The target is a DUF1266 domain-containing protein from Paenibacillus: MNNLLSSSQLWALAAGDILLHANGFTYANEYAPDEGSCSIDDLKDVLLREWWSIVDEESAYSTLNWLTEEGHRIDFNQLRGILRVMTTKQQDLYIASLQDEYKAINARIVQRYDKLLPESGILAWDLGRAATICYFCAEVGYIPREYAWSYLLNNANQIQQSYRSWTEYGLAYIIGRQFWQKELDDSSTSIHLELIQRQLTDTNCPWSFLPWNSKLKN

The starting binder was this nanobody (VHH): AVQLQASGGGFVQPGGSLRLSCAASGFAVSSSLMGWFRQAPGKEREFVSSIAPAIDRSNYADSVKGRFTISRDNSKNTVYLQMNSLRAEDTATYYCAKRPSDVNFRGWKYWGQGTQVTVSS

In silico complex, binder last:
Amino acid sequence: MNNLLSSSQLWALAAGDILLHANGFTYANEYAPDEGSCSIDDLKDVLLREWWSIVDEESAYSTLNWLTEEGHRIDFNQLRGILRVMTTKQQDLYIASLQDEYKAINARIVQRYDKLLPESGILAWDLGRAATICYFCAEVGYIPREYAWSYLLNNANQIQQSYRSWTEYGLAYIIGRQFWQKELDDSSTSIHLELIQRQLTDTNCPWSFLPWNSKLKN
Amino acid sequence: AVQLQASGGGFVQPGGSLRLSCAASGFAVSSSLMGWFRQAPGKEREFVSSIAPAIDRSNYADSVKGRFTISRDNSKNTVYLQMNSLRAEDTATYYCAKRPSDVNFRGWKYWGQGTQVTVSS
């Protein structure tokens, strides 16, 4: 990646900051946690291969396309649609009828957060992760840098149109994480809330100094 | 509490098959990075297979590719290792493992008890 970033490029990378910082990385590719350093081989073998099954250019494109076109939000949106045509009492009965324990938990997550989320729902979870994964795929050489920046800028434009602030975006990301985890208010939720608080308040973090409504250049 | 219980090991002749099971409780296998490892006597524990939580894909050690298949059944919260075309060198204690689902993507933190697989004529 280019060492000198435009404000649009920085905004596009900042959209991935929750996942980036949760894994102890910075944009300088420095590993911040006390538990050790991260090499290009560690990035390839641990994050990309193990967590994401990305091992080459084809799997990188396939994964990035899945995040853009489908993600975990498809199931969230389907449940959201189902619950919205019900009263609260009907929702409770529907959820109680679900034999799949983890689908029932996910329906409870949707029930709790539907009215607190914009229409974009948990898109932040899918597209926030897309930003970080795209960056890492380019850093390890799986995709060309020109493709990566085009993807990141398109991703950033979709995010910016879908939310109204870094705070709204960050909270939607956390709710999406709960939906993926199938667990309300787990211990990791508080860790992610602290990350968002730091990103909003630390003058070195782009969320604190980049306006949400920054003009994103093509 | 996170609990993993591996089972399904046994004695089998070369070329035979076994299916190992890892029953999980306290978390959803569908959103967890789950893996299988093995340890032969006097050797270090080695990676066998894993299944990624972000997209439904699997990874394999070179020594088992084409012979072993990892899978999961989310309704039973269980991960499987189907082992085909077994060889003497596959003899080991097999362990299932889970990574933390939070900010720490390094290291395999949660381990089941092992199940013995013995391949001998």

Numbering runs sequentially along each chain, with no antibody scheme. The site was mostly helical and rich in tryptophan. Target W51 and W52 lay at its centre, next to R49, E50 and S53. The binder's CDR1 met target Y102 and W180 through K182, CDR2 covered the central tryptophans and reached W66, and CDR3 faced A22, N23, V46, E50 and W51. Every structure and binding effect here was computed rather than measured.

The first mutant was A52K, at a CDR2 alanine that rested against target W52. Computationally, it bound far less favorably than the running best, at that point the starting design. No reliable pose emerged, but a long, charged lysine probably could not fit where a methyl group had met the tryptophan.

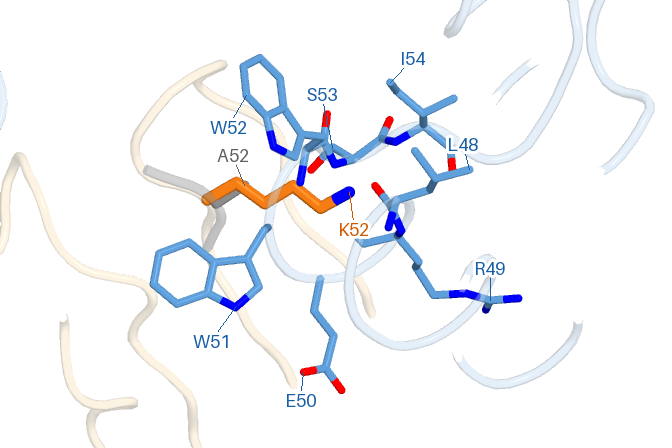
Binder A52K overlaid on the earlier pose near target W51 and W52, with the old side chain gray, the new one orange and target residues blue. In every panel, a dashed line is a polar contact in that particular model; a bond that most other predictions lack is treated as absent in the text.

Next came S31D with R99S. Binder S31 in CDR1 had hydrogen-bonded to the backbone of target W180 and touched W180 and Q181, while R99 in CDR3 had formed a salt bridge with target E50 and leaned on W51. The predicted effect on affinity was detrimental. The binder could not be placed with confidence. An aspartate may sit poorly against backbone carbonyls, but either swap could have been responsible.

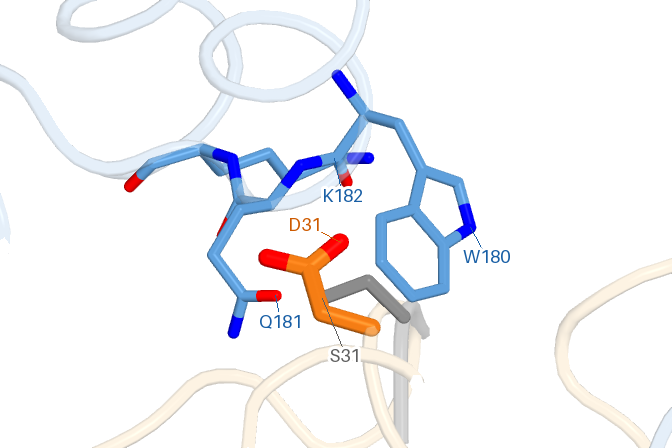
Binder S31D overlaid on the earlier pose, with target W180, Q181 and K182.

R57L and V103W were tried together. Binder R57 in CDR2 had hydrogen-bonded to target S62 and the S53 backbone and touched S59, and V103 in CDR3 had contacted target A22. Of the two designs, the running best was predicted to bind better. The mutant's geometry was uncertain. Leucine cannot supply arginine's side-chain hydrogen bonds, and tryptophan might have crowded the target helix, but these effects were not separated.

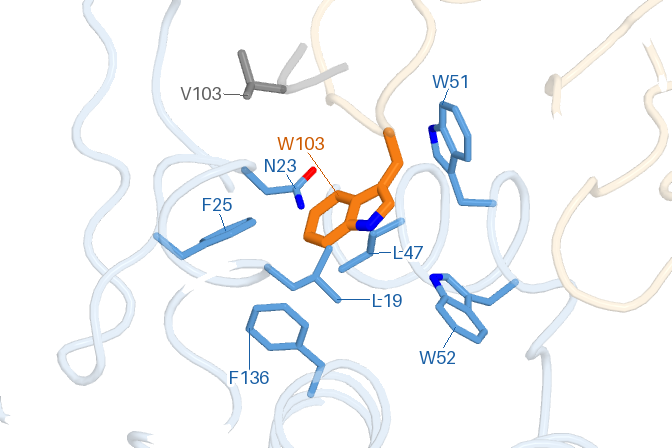
Binder V103W overlaid on the earlier pose, near target L19, N23, F25 and W51.

S31Y was paired with S101Q. Binder S31 had its hydrogen bond to target W180, while S101 in CDR3 only grazed target W51, R177, W180 and Q181. Modelled binding deteriorated sharply, and no trustworthy complex came out. Both swaps added bulk near target W180, so crowding by either was plausible.

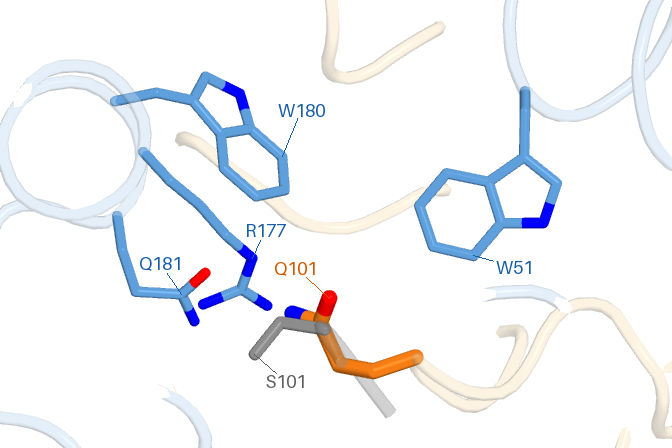
Binder S101Q among target W51, R177, W180 and Q181.

R57E reversed the charge of the binder arginine that lay along target S53, S59 and S62. In the predictions, it seemed to diminish affinity. The new contacts were unresolved, though glutamate is shorter and cannot donate hydrogen bonds as arginine does, which may have mattered on this polar patch.

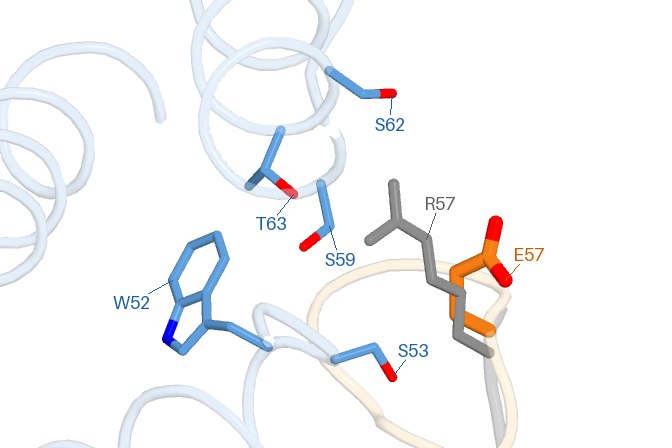
Binder R57E with target W52, S53, S59, S62 and T63.

L33T changed a CDR1 leucine that sat against target E50 and W51. Computationally, this mutant bound less favorably than the running best. It had no dependable pose, but the shorter, more polar threonine presumably covered that surface less well.

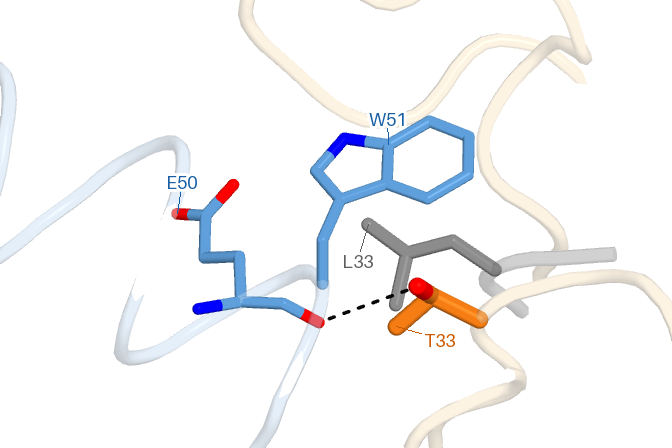
Binder L33T beside target E50 and W51.

A52Q returned to the binder alanine facing target W52. The expected effect on affinity was harmful. Where the glutamine would sit stayed unclear. Since a neutral side chain also lost ground, though less than lysine had, size was probably part of the problem.

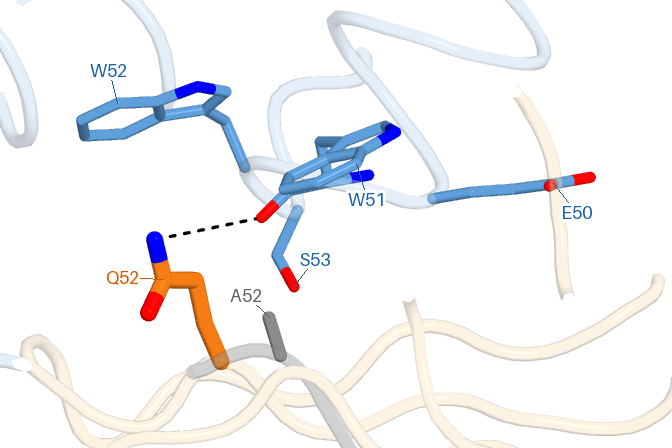
Binder A52Q with target E50, W51, W52 and S53.

N59Y replaced a CDR2 asparagine that touched target R49 and hydrogen-bonded to its backbone. Between this mutant and the running best, the prediction favored the running best. No clear binding mode was found. Tyrosine holds its polar group much farther out, so it likely could not keep that short-range bond.

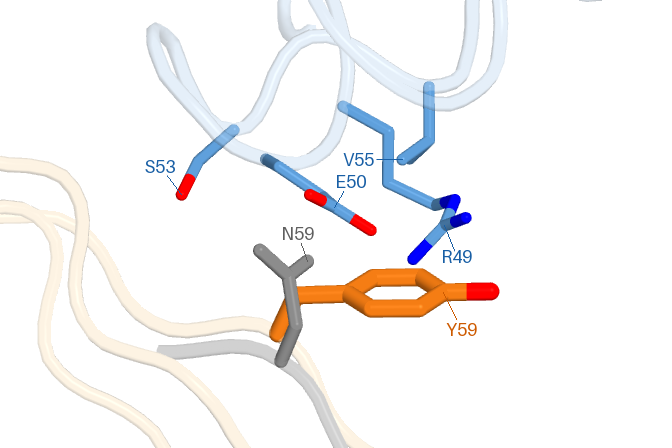
Binder N59Y near target R49, E50, S53 and V55.

P53M and A54L altered neighbours in CDR2. The proline had nestled against target W51 and W180, and the alanine against W52. Predicted binding weakened, and the complex was poorly defined. Extra hydrophobic bulk might have overfilled the space, or losing proline might have loosened the loop. The pair could not distinguish these possibilities.

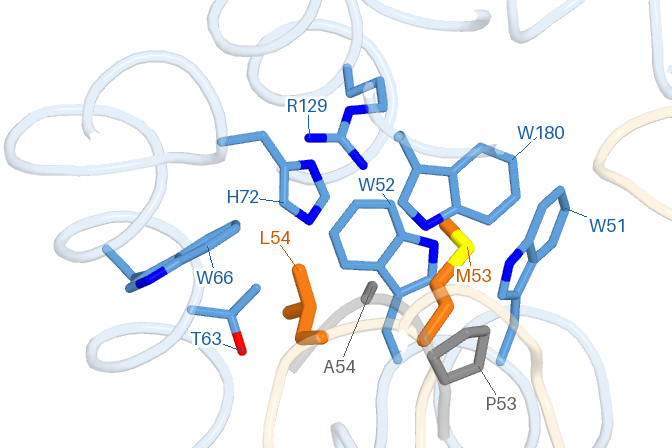
Binder P53M and A54L near target W51, W52, W66 and W180.

R106I swapped a CDR3 arginine that had no consistent contact with the target. It appeared to lower the computed affinity. The mutant gave no convincing pose, and the starting contacts did not explain the loss.

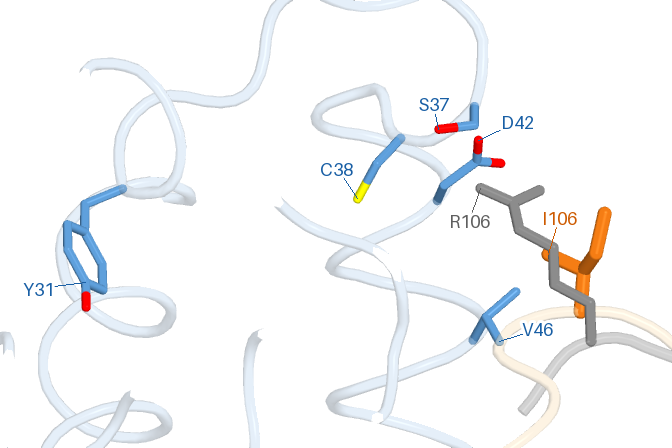
Binder R106I with target Y31, S37, C38, D42 and V46.

F27M changed a CDR1 residue whose backbone hydrogen-bonded to target Y102. In the calculations, the mutant compared unfavorably with the running best, and its placement was uncertain. Methionine offers the same backbone, so the effect may have been indirect, with the phenylalanine ring helping to hold CDR1 in shape.

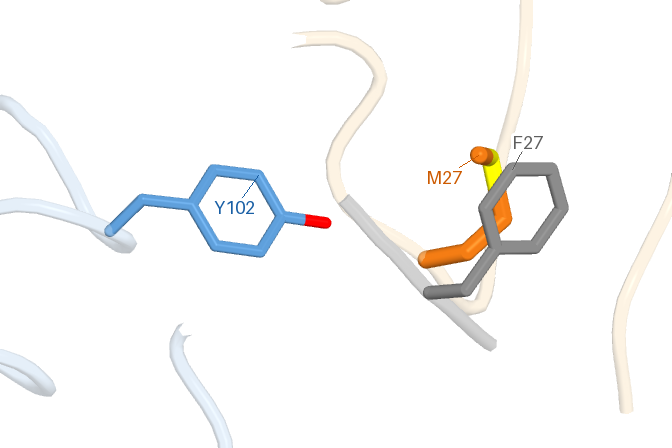
Binder F27M beside target Y102.

R99G and W108Y came together in CDR3. Binder R99 had the salt bridge to target E50 and the contact with W51, while W108 only brushed E50. The predicted effect on affinity was beneficial, and this mutant became the running best, with both swaps carried forward.

Neither new residue made steady contact with the target, and the gains appeared in CDR2. Binder A52 now touched target W51, and binder A54 formed a backbone-to-backbone hydrogen bond with it. Binder P53 traded its packing against target W180 for a hydrogen bond from its own backbone. Smaller CDR3 side chains may have let CDR2 settle more snugly. Neither swap could be credited alone, but the salt bridge was evidently dispensable in this combination.

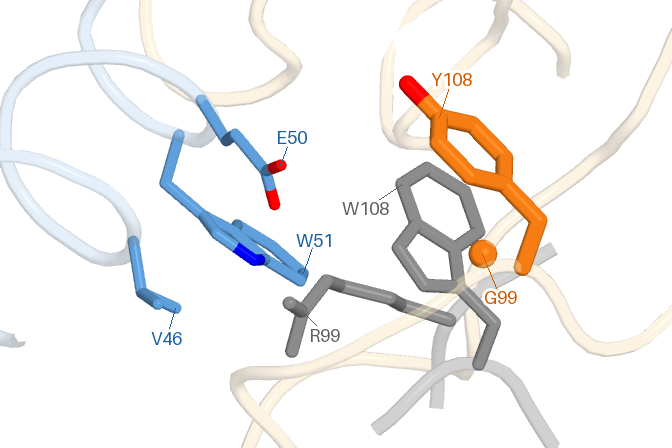
Binder R99G and W108Y with target V46, E50 and W51.

On that background, S30A was combined with S58M. Binder S30 in CDR1 had hydrogen-bonded to target K182, and S58 in CDR2 had skimmed target S53. Of the two designs, the better predicted binder was the running best. Binder A30 still touched K182 but without the hydrogen bond, M58 found no lasting partner, and V103 picked up target N23. The missing hydroxyl at position 30 was a plausible cost, though the methionine could have contributed.

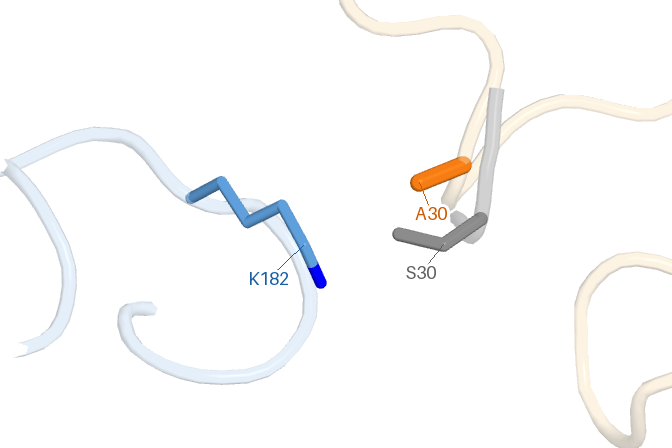
Binder S30A beside target K182.

P53G and I55N were both in CDR2. Binder P53 had touched target W51 and made a backbone hydrogen bond to W180, while I55 had packed among target W52, T63 and W66. Modelled binding remained comparable, and the running best was kept.

Binder G53 retained the bond to W180 but left W51. N55 still touched target W52 and W66 and added a hydrogen bond to the W52 backbone. Binder R57 lost its bond to target T63 but gained a salt bridge with E58, a backbone hydrogen bond to S53 and contact with S59. Binder S31 and A52 stopped packing against target Q181 and W51, respectively. The new polar contacts may have roughly offset the lost packing.

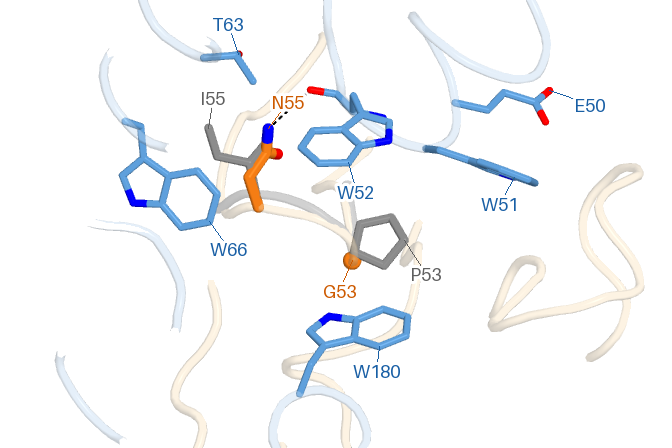
Binder P53G and I55N near target W51, W52, T63, W66 and W180.

I55L put an isomer in place of the binder isoleucine lying against target W52, T63 and W66. It seemed to cut predicted affinity severely. The leucine kept T63 and W66 but lost W52, and binder A52 came away from target W51. Binder R57 gained a backbone hydrogen bond to target S53, and binder D102 touched target R177. Isoleucine and asparagine had both reached W52, so that contact may have mattered more than hydrophobicity alone, although asparagine was only tested alongside P53G.

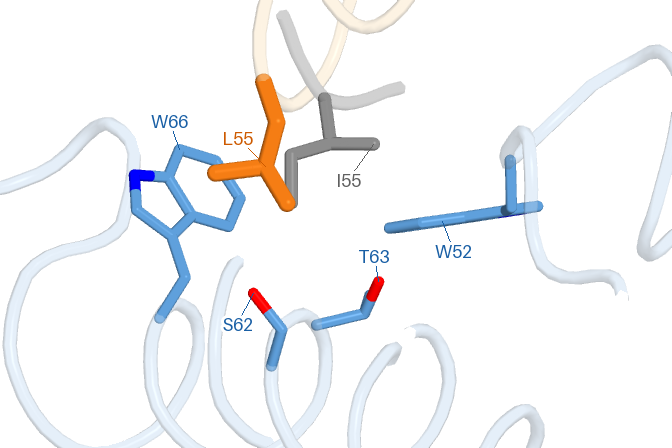
Binder I55L with target W52, S62, T63 and W66.

Another mutant combined S31G with I55L. In the running best, binder S31 touched target W180 and Q181 and hydrogen-bonded to the Q181 backbone, and I55 contacted target W52, T63 and W66. Computationally, the mutant bound much less favorably, with no well-defined pose. I55L had been very costly alone, so the glycine's share could not be judged, beyond its failing to rescue the design.

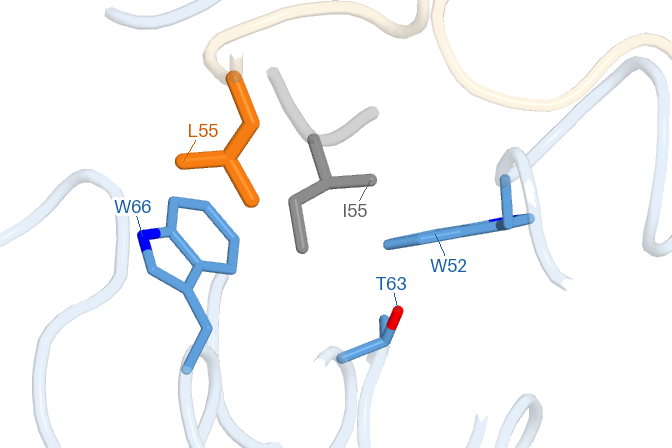
Binder I55L beside target W52, T63 and W66.

L33Y changed the CDR1 leucine, which in the running best lay against target E50. The computed effect on affinity was strongly detrimental. No new contacts could be assigned reliably, but the ring was probably too large. Together with the earlier threonine result, this suggested a space suited to a medium-sized aliphatic side chain.

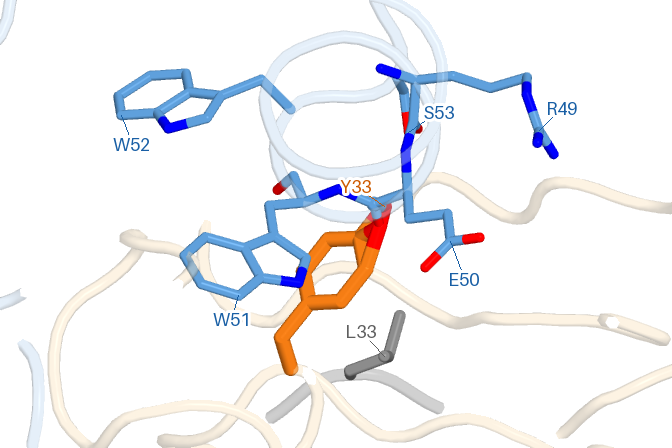
Binder L33Y with target R49, E50, W51, W52 and S53.

F105M replaced a CDR3 phenylalanine that, in the running best, rested on target C38 and V46. Of the two, the mutant was the better predicted binder by a wide margin, and it became the running best. The methionine packed against target N23, L47 and W51, and its backbone hydrogen-bonded to W51. Binder R57 also gained packing against target S62. A flexible, unbranched side chain probably reached into a space between the helices that the rigid ring fitted less well.

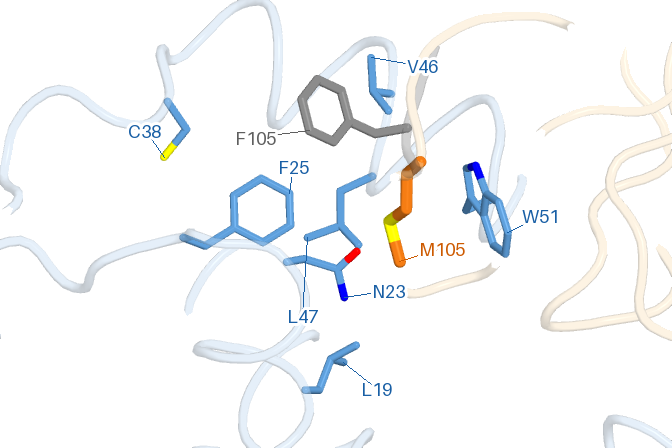
Binder F105M among target N23, C38, V46, L47 and W51.

The best design overall carried R99G, F105M and W108Y: AVQLQASGGGFVQPGGSLRLSCAASGFAVSSSLMGWFRQAPGKEREFVSSIAPAIDRSNYADSVKGRFTISRDNSKNTVYLQMNSLRAEDTATYYCAKGPSDVNMRGYKYWGQGTQVTVSS

It was predicted to bind far better than the start, with a confidently modelled interface. In that complex, binder D102 formed a salt bridge with target R177, touched W51 and W180, and made a backbone hydrogen bond to N23. Binder R106 paired with target D42 and lay against V46, while N77 in the binder's framework touched target Y102.

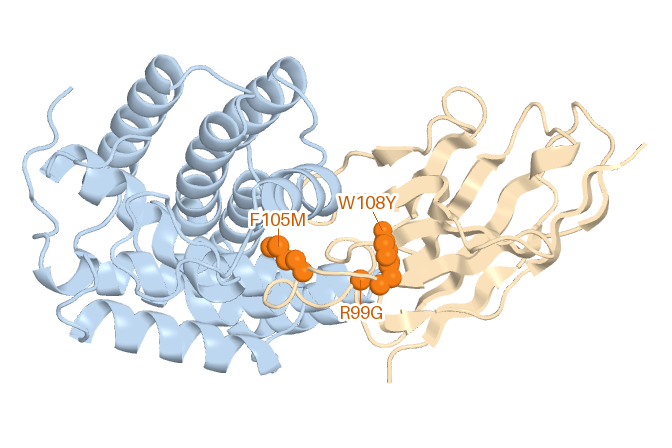
The whole final complex, with the target pale blue, the binder pale orange and the side chains changed from the start as orange spheres.

For this target, the predictions favor a close fit around W51, W52 and W180, secured by backbone hydrogen bonds. In the binder's CDR2, that means a small residue at 52, with P53 and A54 preferred over a bulkier pair, and isoleucine at 55 reaching target W52. R57 and N59 supply hydrogen bonds along the polar edge. In CDR1, the predictions favor phenylalanine at 27 and leucine at 33. Small hydrogen-bonding serines also seem to suit 30 and 31, though these were only changed in double mutants.

In CDR3, the clearest preference is for flexible, hydrophobic methionine at 105, tested with G99 and Y108 already present. Binder D102 and R106 provide charges that complement the target. The predictions argue against long side chains at binder position 52, threonine or tyrosine at 33, glutamate at 57, tyrosine at 59 and isoleucine at 106. They also argue against leucine at 55, however conservative that swap looks.